The target is a DUF5659 domain-containing protein from an archaeon.

Target sequence: MRKIFMKNKKKQVAISDFYLAAFLRAKGFRLLKVEWDKNNPHRAFFVFEDKEGRESLIENFLFGKAKIEPKSFISAIKELKQLLHSNL

Starting antibody Fv, with VH and VL each numbered sequentially: VH: EVKLVESGGGLVQPGGSLTLSCATSGFTISRYGVYWVRQTPEKRLEWVAYILFMVNQKYYSDAVKGRFTISRDNAKNTLFLQMSRLKSEDTAVYYCARTKKRRLDYWGQGTSVTVSS VL: DVVMTQTPLSLPVSLGDQASISCRSSQSLLYSDGNNLLHWYLQKPGQSPKLLIYKASNRYSGVPDRFSGSGSGTDFTLKISRVEAEDLGVYFCSQNFNPFDYTFGGGTKLEIK

In silico complex, binder last:
């Protein structure tokens, strides 16, 4: 099964890796919702509106070739943490 | 004293636009998230829009996505809800409500929006 | 969407009575940190809602101890040990297990019989 789920509308992609999700968020992907795994309530999926270049960005991230402005990445991390943690 | 005061409501025709304001005092607006929540004529409460603290990220319910825009002006301690392409289903009392730690601890008094021919 | 179901819809009481309001969610609200993300609000006549109980059982600041919340997972209860006139109004439960899906119960009107 792919780490990323593609649906019939090709408009959404679900990402479970937190730092990959933060990277895509910082690259301007629109976050639509957070879903929790029915079988593992500690695992969250960040559901983004898909856009061109997603596959290349993921590849660069996984192979250590990604580039990003540091404050943008930090801001995305803070956003996603607020969405996951009930005490923030 | 924490206070939120909504304004800008009124009567508008379908397809029209309004901008609601939420004036705040007694806290630093950039350190709290804010929801817009509406109460329908049937008295149901529905979330509308949400803006996070410390970052300027915004979320919308499906009912309003693409039509409404939440924003804030930290210098003026004011939040806004820009509403466009209004429908009769948008008729409600609109509240701004402060959030941190997943609950709405302070609500304004509300401003009434009526969308009617 | 998580559906929040409150019962009863109307609860007539005499002053001094004990009152009990039920809230059921369509999915568990027990979060990964052990908190139930279920909250109670009271809307008195002519007023906006005010926070009463947060995370199922914690009384908000200034809320009298005659109010208590209990439950976990999908079933939650708000109890008022001795109803006073200031307690009258509509009680709403709510959840925000996912911040993109903040939903409220339909309300329970506490009123004098």
């Amino acid at each position: 099964m792919r780490k990323i789920f593609m649906k019939n509308k090709k408009k959404q992609v679900a990402i479970s890796d937190f730092y990959l999700a933060a990277f895509l968020r910082a690259k301007g992907f629109r976050l639509l919702k957070v879903e929790w795994d029915k079988n593992n309530p500690h695992r969250a999926f960040f559901v983004f509106e898909d856009k061109e270049g997603r596959e290349s960005l993921i590849e660069n991230f996984l192979f250590g070739k990604a580039k990003i402005e540091p404050k943008s990445f930090i801001s995305a991390i803070k956003e996603l943490k607020q969405l996951l943690h009930s005490n923030l | 004293e924490v206070k939120l005061v909504e304004s800008g409501g009124g009567l508008v025709q379908p397809g029209g636009s309004l901008t609601l304001s939420c004036a705040t005092s007694g806290f630093t607006i950039s350190r709290y998230g804010v929801y817009w929540v509406r109460q329908t004529p049937e008295k149901r409460l529905e979330w509308v829009a949400y803006i996070l603290f410390m970052v300027n990220q915004k979320y919308y319910s499906d009912a309003v996505k693409g039509r409404f825009t939440i924003s804030r002006d930290n210098a003026k301690n004011t939040l806004f809800l820009q509403m466009s392409r209004l429908k009769s289903e948008d008729t409600a009392v609109y509240y701004c409500a402060r959030t941190k730690k997943r609950r709405l601890d302070y609500w304004g008094q509300g401003t009434s929006v009526t969308v009617s021919s | 969407d998580v559906v929040m179901t409150q019962t009863p819809l109307s609860l007539p009481v005499s002053l001094g009575d004990q009152a009990s309001i039920s809230c059921r969610s369509s999915q568990s609200l027990l979060y990964s940190d052990g908190n139930n993300l279920l909250h109670w609000y009271l809307q008195k006549p002519g007023q906006s809602p005010k926070l009463l109980i947060y995370k199922a059982s914690n009384r908000y600041s200034g809320v009298p101890d005659r109010f208590s919340g209990s439950g976990s997972g999908t079933d939650f209860t708000l109890k008022i040990s001795r109803v006073e006139a200031e307690d009258l109004g509509v009680y709403f439960c709510s959840q925000n297990f996912n911040p993109f899906d903040y939903t409220f119960g339909g309300g329970t009107k506490l009123e004098i019989k």

Every structure here, and every gain or loss in binding, is a computational estimate rather than a measurement.

The first step models VH V55T/R102Y, and the predicted complex is greatly destabilized. In the starting design, VH V55 rests against target S75 and K78, while VH R102 hydrogen-bonds to the backbone of target L83 and lies against S86. Arginine suits backbone carbonyls, and tyrosine may be unable to copy its bond. The variant has no reliable pose, however, so that remains an inference. The starting design stays the incumbent.

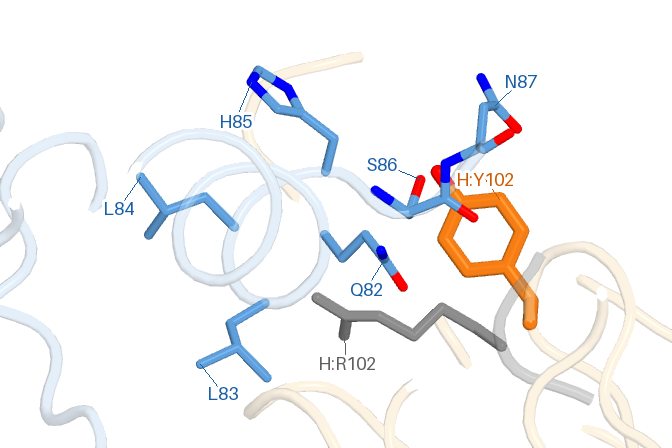
VH R102Y is laid onto the earlier pose near target Q82 to N87, with the old side chain gray, the new one orange and target residues blue. In every panel, a dashed line is a polar contact in that particular model; the text follows the consensus of the predictions, so the two can differ.

VH M54G/VL F97Y is predicted to make the antibody bind much better. VH 54, in CDR-H2, only grazes target K78 as either methionine or glycine. VL 97, in CDR-L3, keeps an aromatic ring against target W36. These contacts do not explain the gain, and neither edit can take the credit alone. Both are carried into the new incumbent.

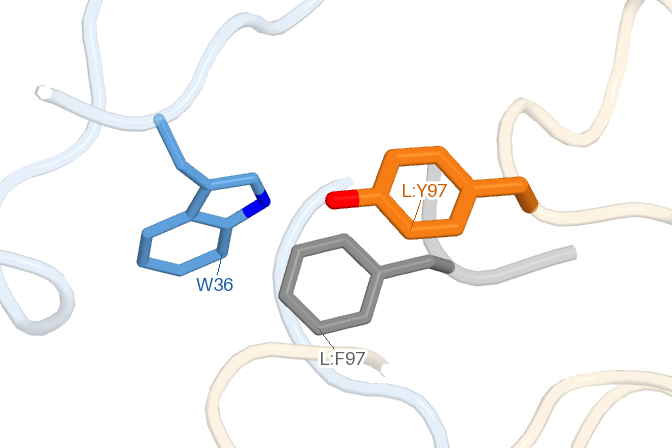
VL F97Y is shown beside target W36.

Benchmarked against the incumbent, VH R102H/VL F100W ranks far lower for predicted binding. VL W100 touches the same target residues as the phenylalanine: L31, L32, K33 and L83. VH H102 stays against target S86 but loses the bond to the L83 backbone, perhaps because histidine is too short. VH K101 also leaves target N87, and VL Y31 stops packing against L84 and S86, suggesting a looser hold on the target's C-terminal tail.

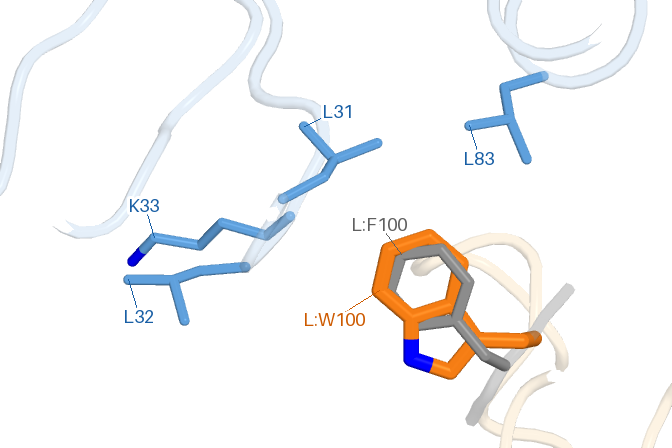
VL F100W is shown with target L31, L32, K33 and L83.

With VL D33L/Y97S, the complex is expected to form far less readily. VL D33, in CDR-L1, hydrogen-bonds to target S86; a leucine side chain cannot, and this one only brushes H42. Serine at VL 97 hardly reaches target W36, and VL S32 loses its contact with that ring too. Either the missing bond or the reduced cover on the tryptophan could be costly.

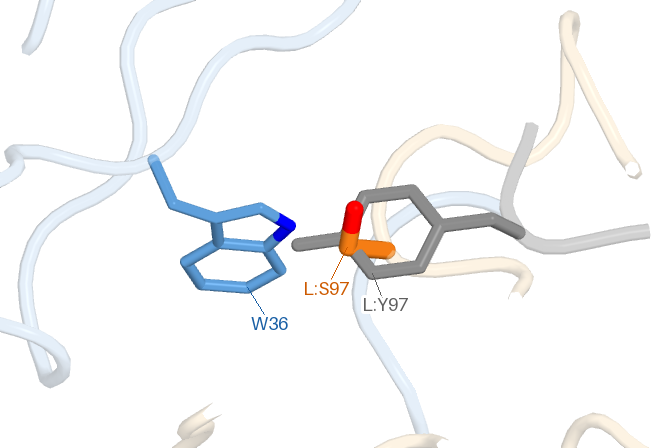
VL Y97S is shown beside target W36.

The VH G54T/VL S32K variant probably binds much worse. VL K32 lies against target W36 as the serine does, and VH T54 gains packing and a hydrogen bond with target Q82. But the neighboring VH F53 loses its backbone bond to Q82, and VH V55 moves from target S75 toward E79. A branched residue in place of glycine may reshape CDR-H2, so a new bond need not be a net gain.

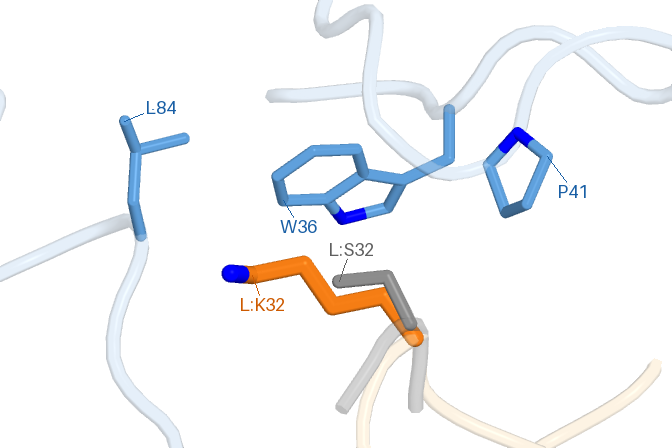
VL S32K is shown with target W36, P41 and L84.

Modeling VH Y59Q/VL L37S strongly destabilizes the complex. VH Y59 does two jobs in the incumbent, hydrogen-bonding to target E79 and packing against L83, while VL L37 leans on target S86. Both edits give up nonpolar surface, a plausible cause, though the variant's placement is too uncertain to show its contacts.

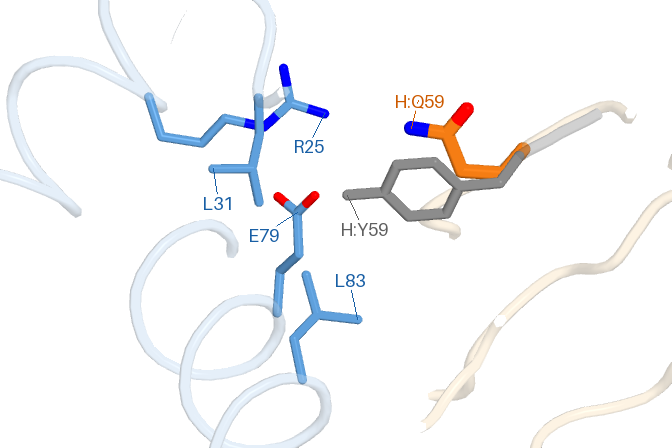
VH Y59Q is laid onto the earlier pose among target R25, L31, E79 and L83.

By prediction, VL Y31F/S32D makes binding far worse. VL Y31 sits among target W36, L84 and S86 and hydrogen-bonds to the backbone of L83 and L84. Phenylalanine lacks the hydroxyl for such bonds, and aspartate puts a charge where VL S32 meets target W36. No dependable pose emerges to tell these effects apart.

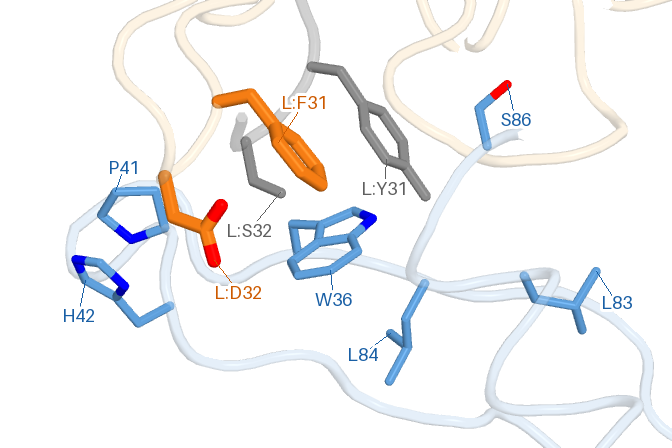
VL Y31F/S32D is shown with target W36, P41, H42, L83, L84 and S86.

Set against the incumbent, VH L52F/VL P99S falls far behind in predicted binding. VH F52 packs on target E79 and Q82 just as leucine does, but serine at VL 99 gives up most of proline's contact with target L83. VH Y59 also leaves L83, picking up target R25 and L31. The bonds from VH K101 to target L88 and from VL K55 to target S86 disappear, and VH K65 nears the like-charged target K10. The binder seems to shift as its nonpolar grip on L83 weakens.

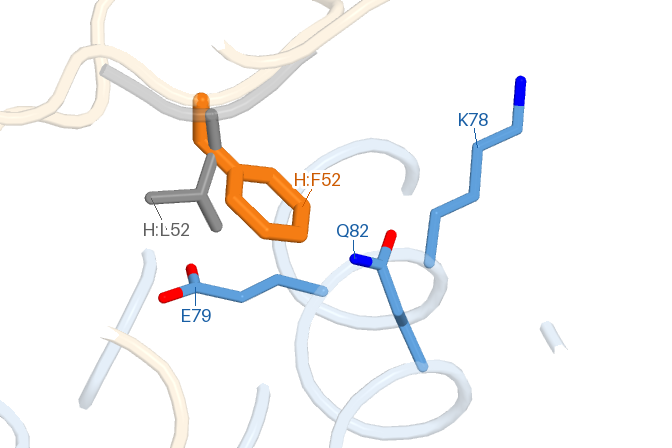
VH L52F is shown near target K78, E79 and Q82, with the old binder laid onto the new pose.

Upon VH Y59S/VL F100R, the modeled complex forms far less readily. Both original rings touch target L83, and VL F100 also covers the stretch from target L31 to K33. Serine is probably too small to replace the tyrosine, and arginine would bring a positive charge to leucines and a lysine. With no trustworthy pose, these explanations are tentative.

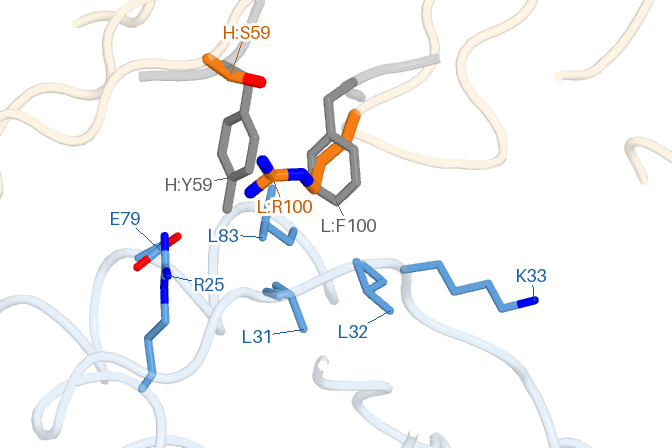
VH Y59S/VL F100R is laid onto the earlier pose with target R25, L31, L32, K33, E79 and L83.

VH L52Y/VL Y31F probably gives a much weaker binder. VL F31 keeps its packing and adds target H85, but makes neither backbone bond. VH Y52 retains target Q82 and loses E79, while VH F53 lets go of Q82 and VH V55 of target K78. Both variants carrying VL Y31F fare badly, which hints that the hydroxyl matters, although here the bulkier VH 52 may also disturb CDR-H2.

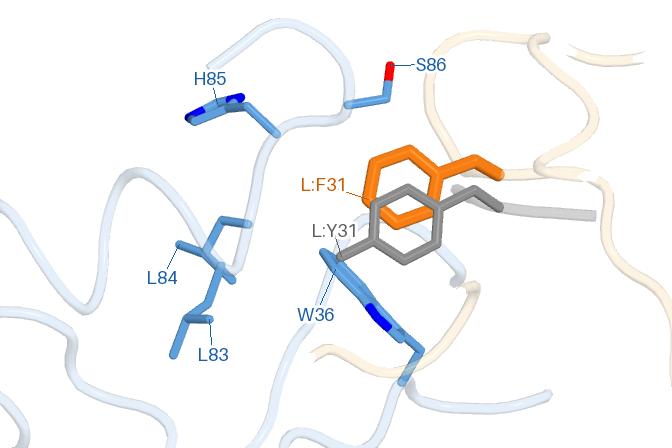
VL Y31F is shown with target W36 and L83 to S86.

When VH R102N/VL P99E is modeled, the complex is much less stable and cannot be placed with confidence. Asparagine can donate hydrogen bonds, but may not reach the target L83 backbone as arginine does. Glutamate at VL 99 would put a charge where proline meets that leucine. Both edits thus threaten contacts with the same target residue.

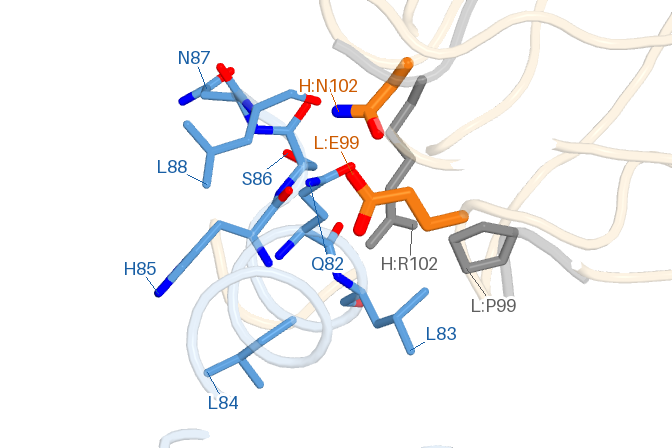
VH R102N/VL P99E is laid onto the earlier pose beside target Q82 to L88.

VH Q57S/VL L37I is predicted to improve binding. Glutamine at VH 57 hydrogen-bonds to target R25 and packs on E79; serine keeps the packing and bonds to E79 instead. VL I37 only skims target S86, where leucine packs, and VH L52 gains contact with target L83. A short hydroxyl donor suits a carboxylate and may let CDR-H2 settle closer, though the two edits are not tested separately. Both join the incumbent.

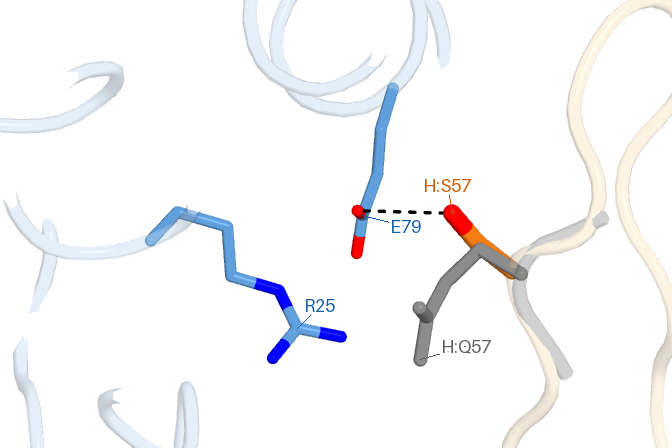
VH Q57S is shown with target R25 and E79.

Next to this incumbent, VH R102E/VL D33P ranks far lower for predicted binding. VH E102 makes a backbone-to-backbone bond with target S86, but its carboxylate cannot replace arginine as a donor to L83. VL P33 loses the aspartate's bond to target S86 and has no lasting contact. VH K101 releases target N87 and L88. New contacts, including VL Y31 with target L88 and VL P99 with target V34, apparently fail to compensate.

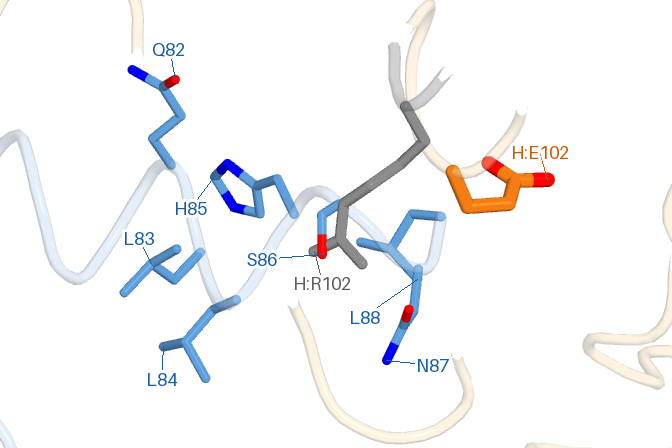
VH R102E is shown beside target Q82 to L88.

With VH Y50E/VL F100L, the complex is expected to form less readily. VH Y50 only brushes target Q82 and L83, and glutamate makes no persistent contact. Leucine at VL 100 keeps target L83 but loses L31, L32 and K33, suggesting that it is too small to bridge them. VH V55 slips off target S75 and K78, and a new bond from VH R102 to the target L84 backbone is not enough to offset the changes.

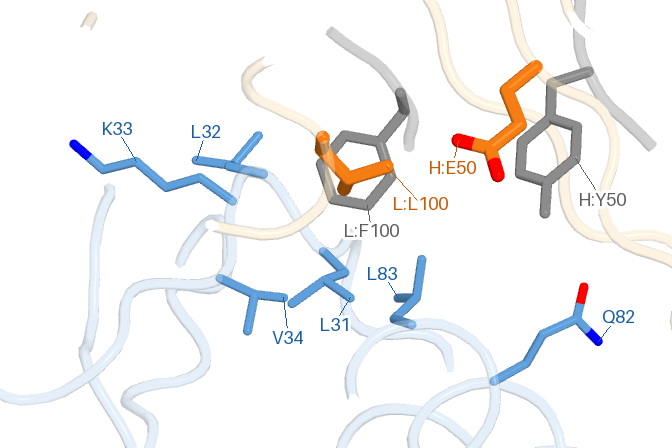
VH Y50E/VL F100L is shown with target L31 to V34, Q82 and L83.

The VH L52N/S57T variant probably binds far worse. VH N52 trades leucine's packing on target E79, Q82 and L83 for a hydrogen bond to Q82. VH T57 still touches target E79 but no longer bonds to it. VH D62 gains a salt bridge with target R30, yet the bonds from VH K101 to target L88 and from VL K55 to target S86 are lost. The new polar contacts seem a poor exchange for the original fit.

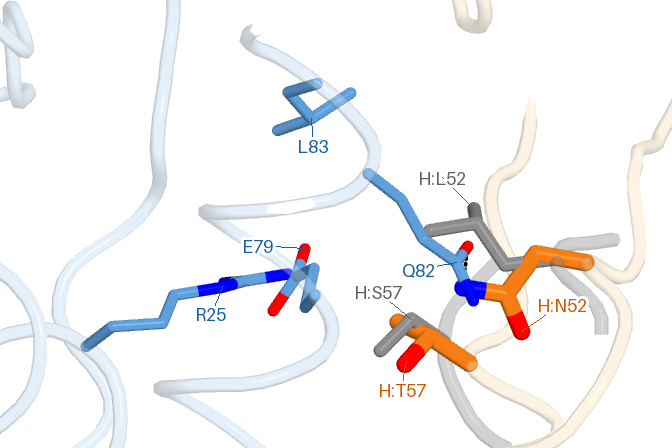
VH L52N/S57T is shown with target R25, E79, Q82 and L83.

The best design overall carries VH M54G/Q57S and VL L37I/F97Y. It has a confidently modeled interface and is predicted to bind far better than the start.

Final sequence: VH: EVKLVESGGGLVQPGGSLTLSCATSGFTISRYGVYWVRQTPEKRLEWVAYILFGVNSKYYSDAVKGRFTISRDNAKNTLFLQMSRLKSEDTAVYYCARTKKRRLDYWGQGTSVTVSS VL: DVVMTQTPLSLPVSLGDQASISCRSSQSLLYSDGNNILHWYLQKPGQSPKLLIYKASNRYSGVPDRFSGSGSGTDFTLKISRVEAEDLGVYFCSQNYNPFDYTFGGGTKLEIK

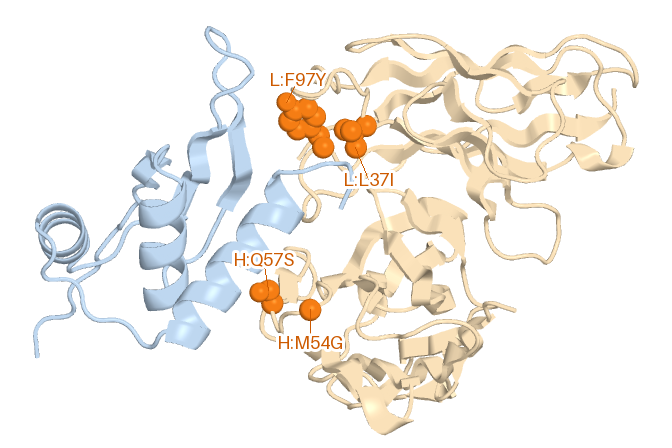
The final complex is shown with the target pale blue, the binder pale orange and the side chains that differ from the start as orange spheres.

The predictions favor a binder that surrounds target L83 with nonpolar side chains: leucine at VH 52, tyrosine at VH 59, proline at VL 99 and phenylalanine at VL 100, which also reaches target L31 to K33. For target W36 they favor aromatic company from VL Y31 and Y97. On the target's helix, E79 takes hydroxyl donors from VH S57 and Y59, and Q82 bonds to the backbone of VH F53, next to a glycine at VH 54.

Toward the target's tail, the favored pattern is hydrogen bonding. VH R102 and VL Y31 engage the backbone of target L83 and L84, VL D33 and K55 hold target S86, and the VH K101 backbone pairs with target L88.

The models argue against replacing VH R102, removing the VL Y31 hydroxyl, putting small polar or charged residues around target L83, or swapping VH L52 for an aromatic ring. Since every step pairs two edits, these preferences are inferences, firmest where several variants agree.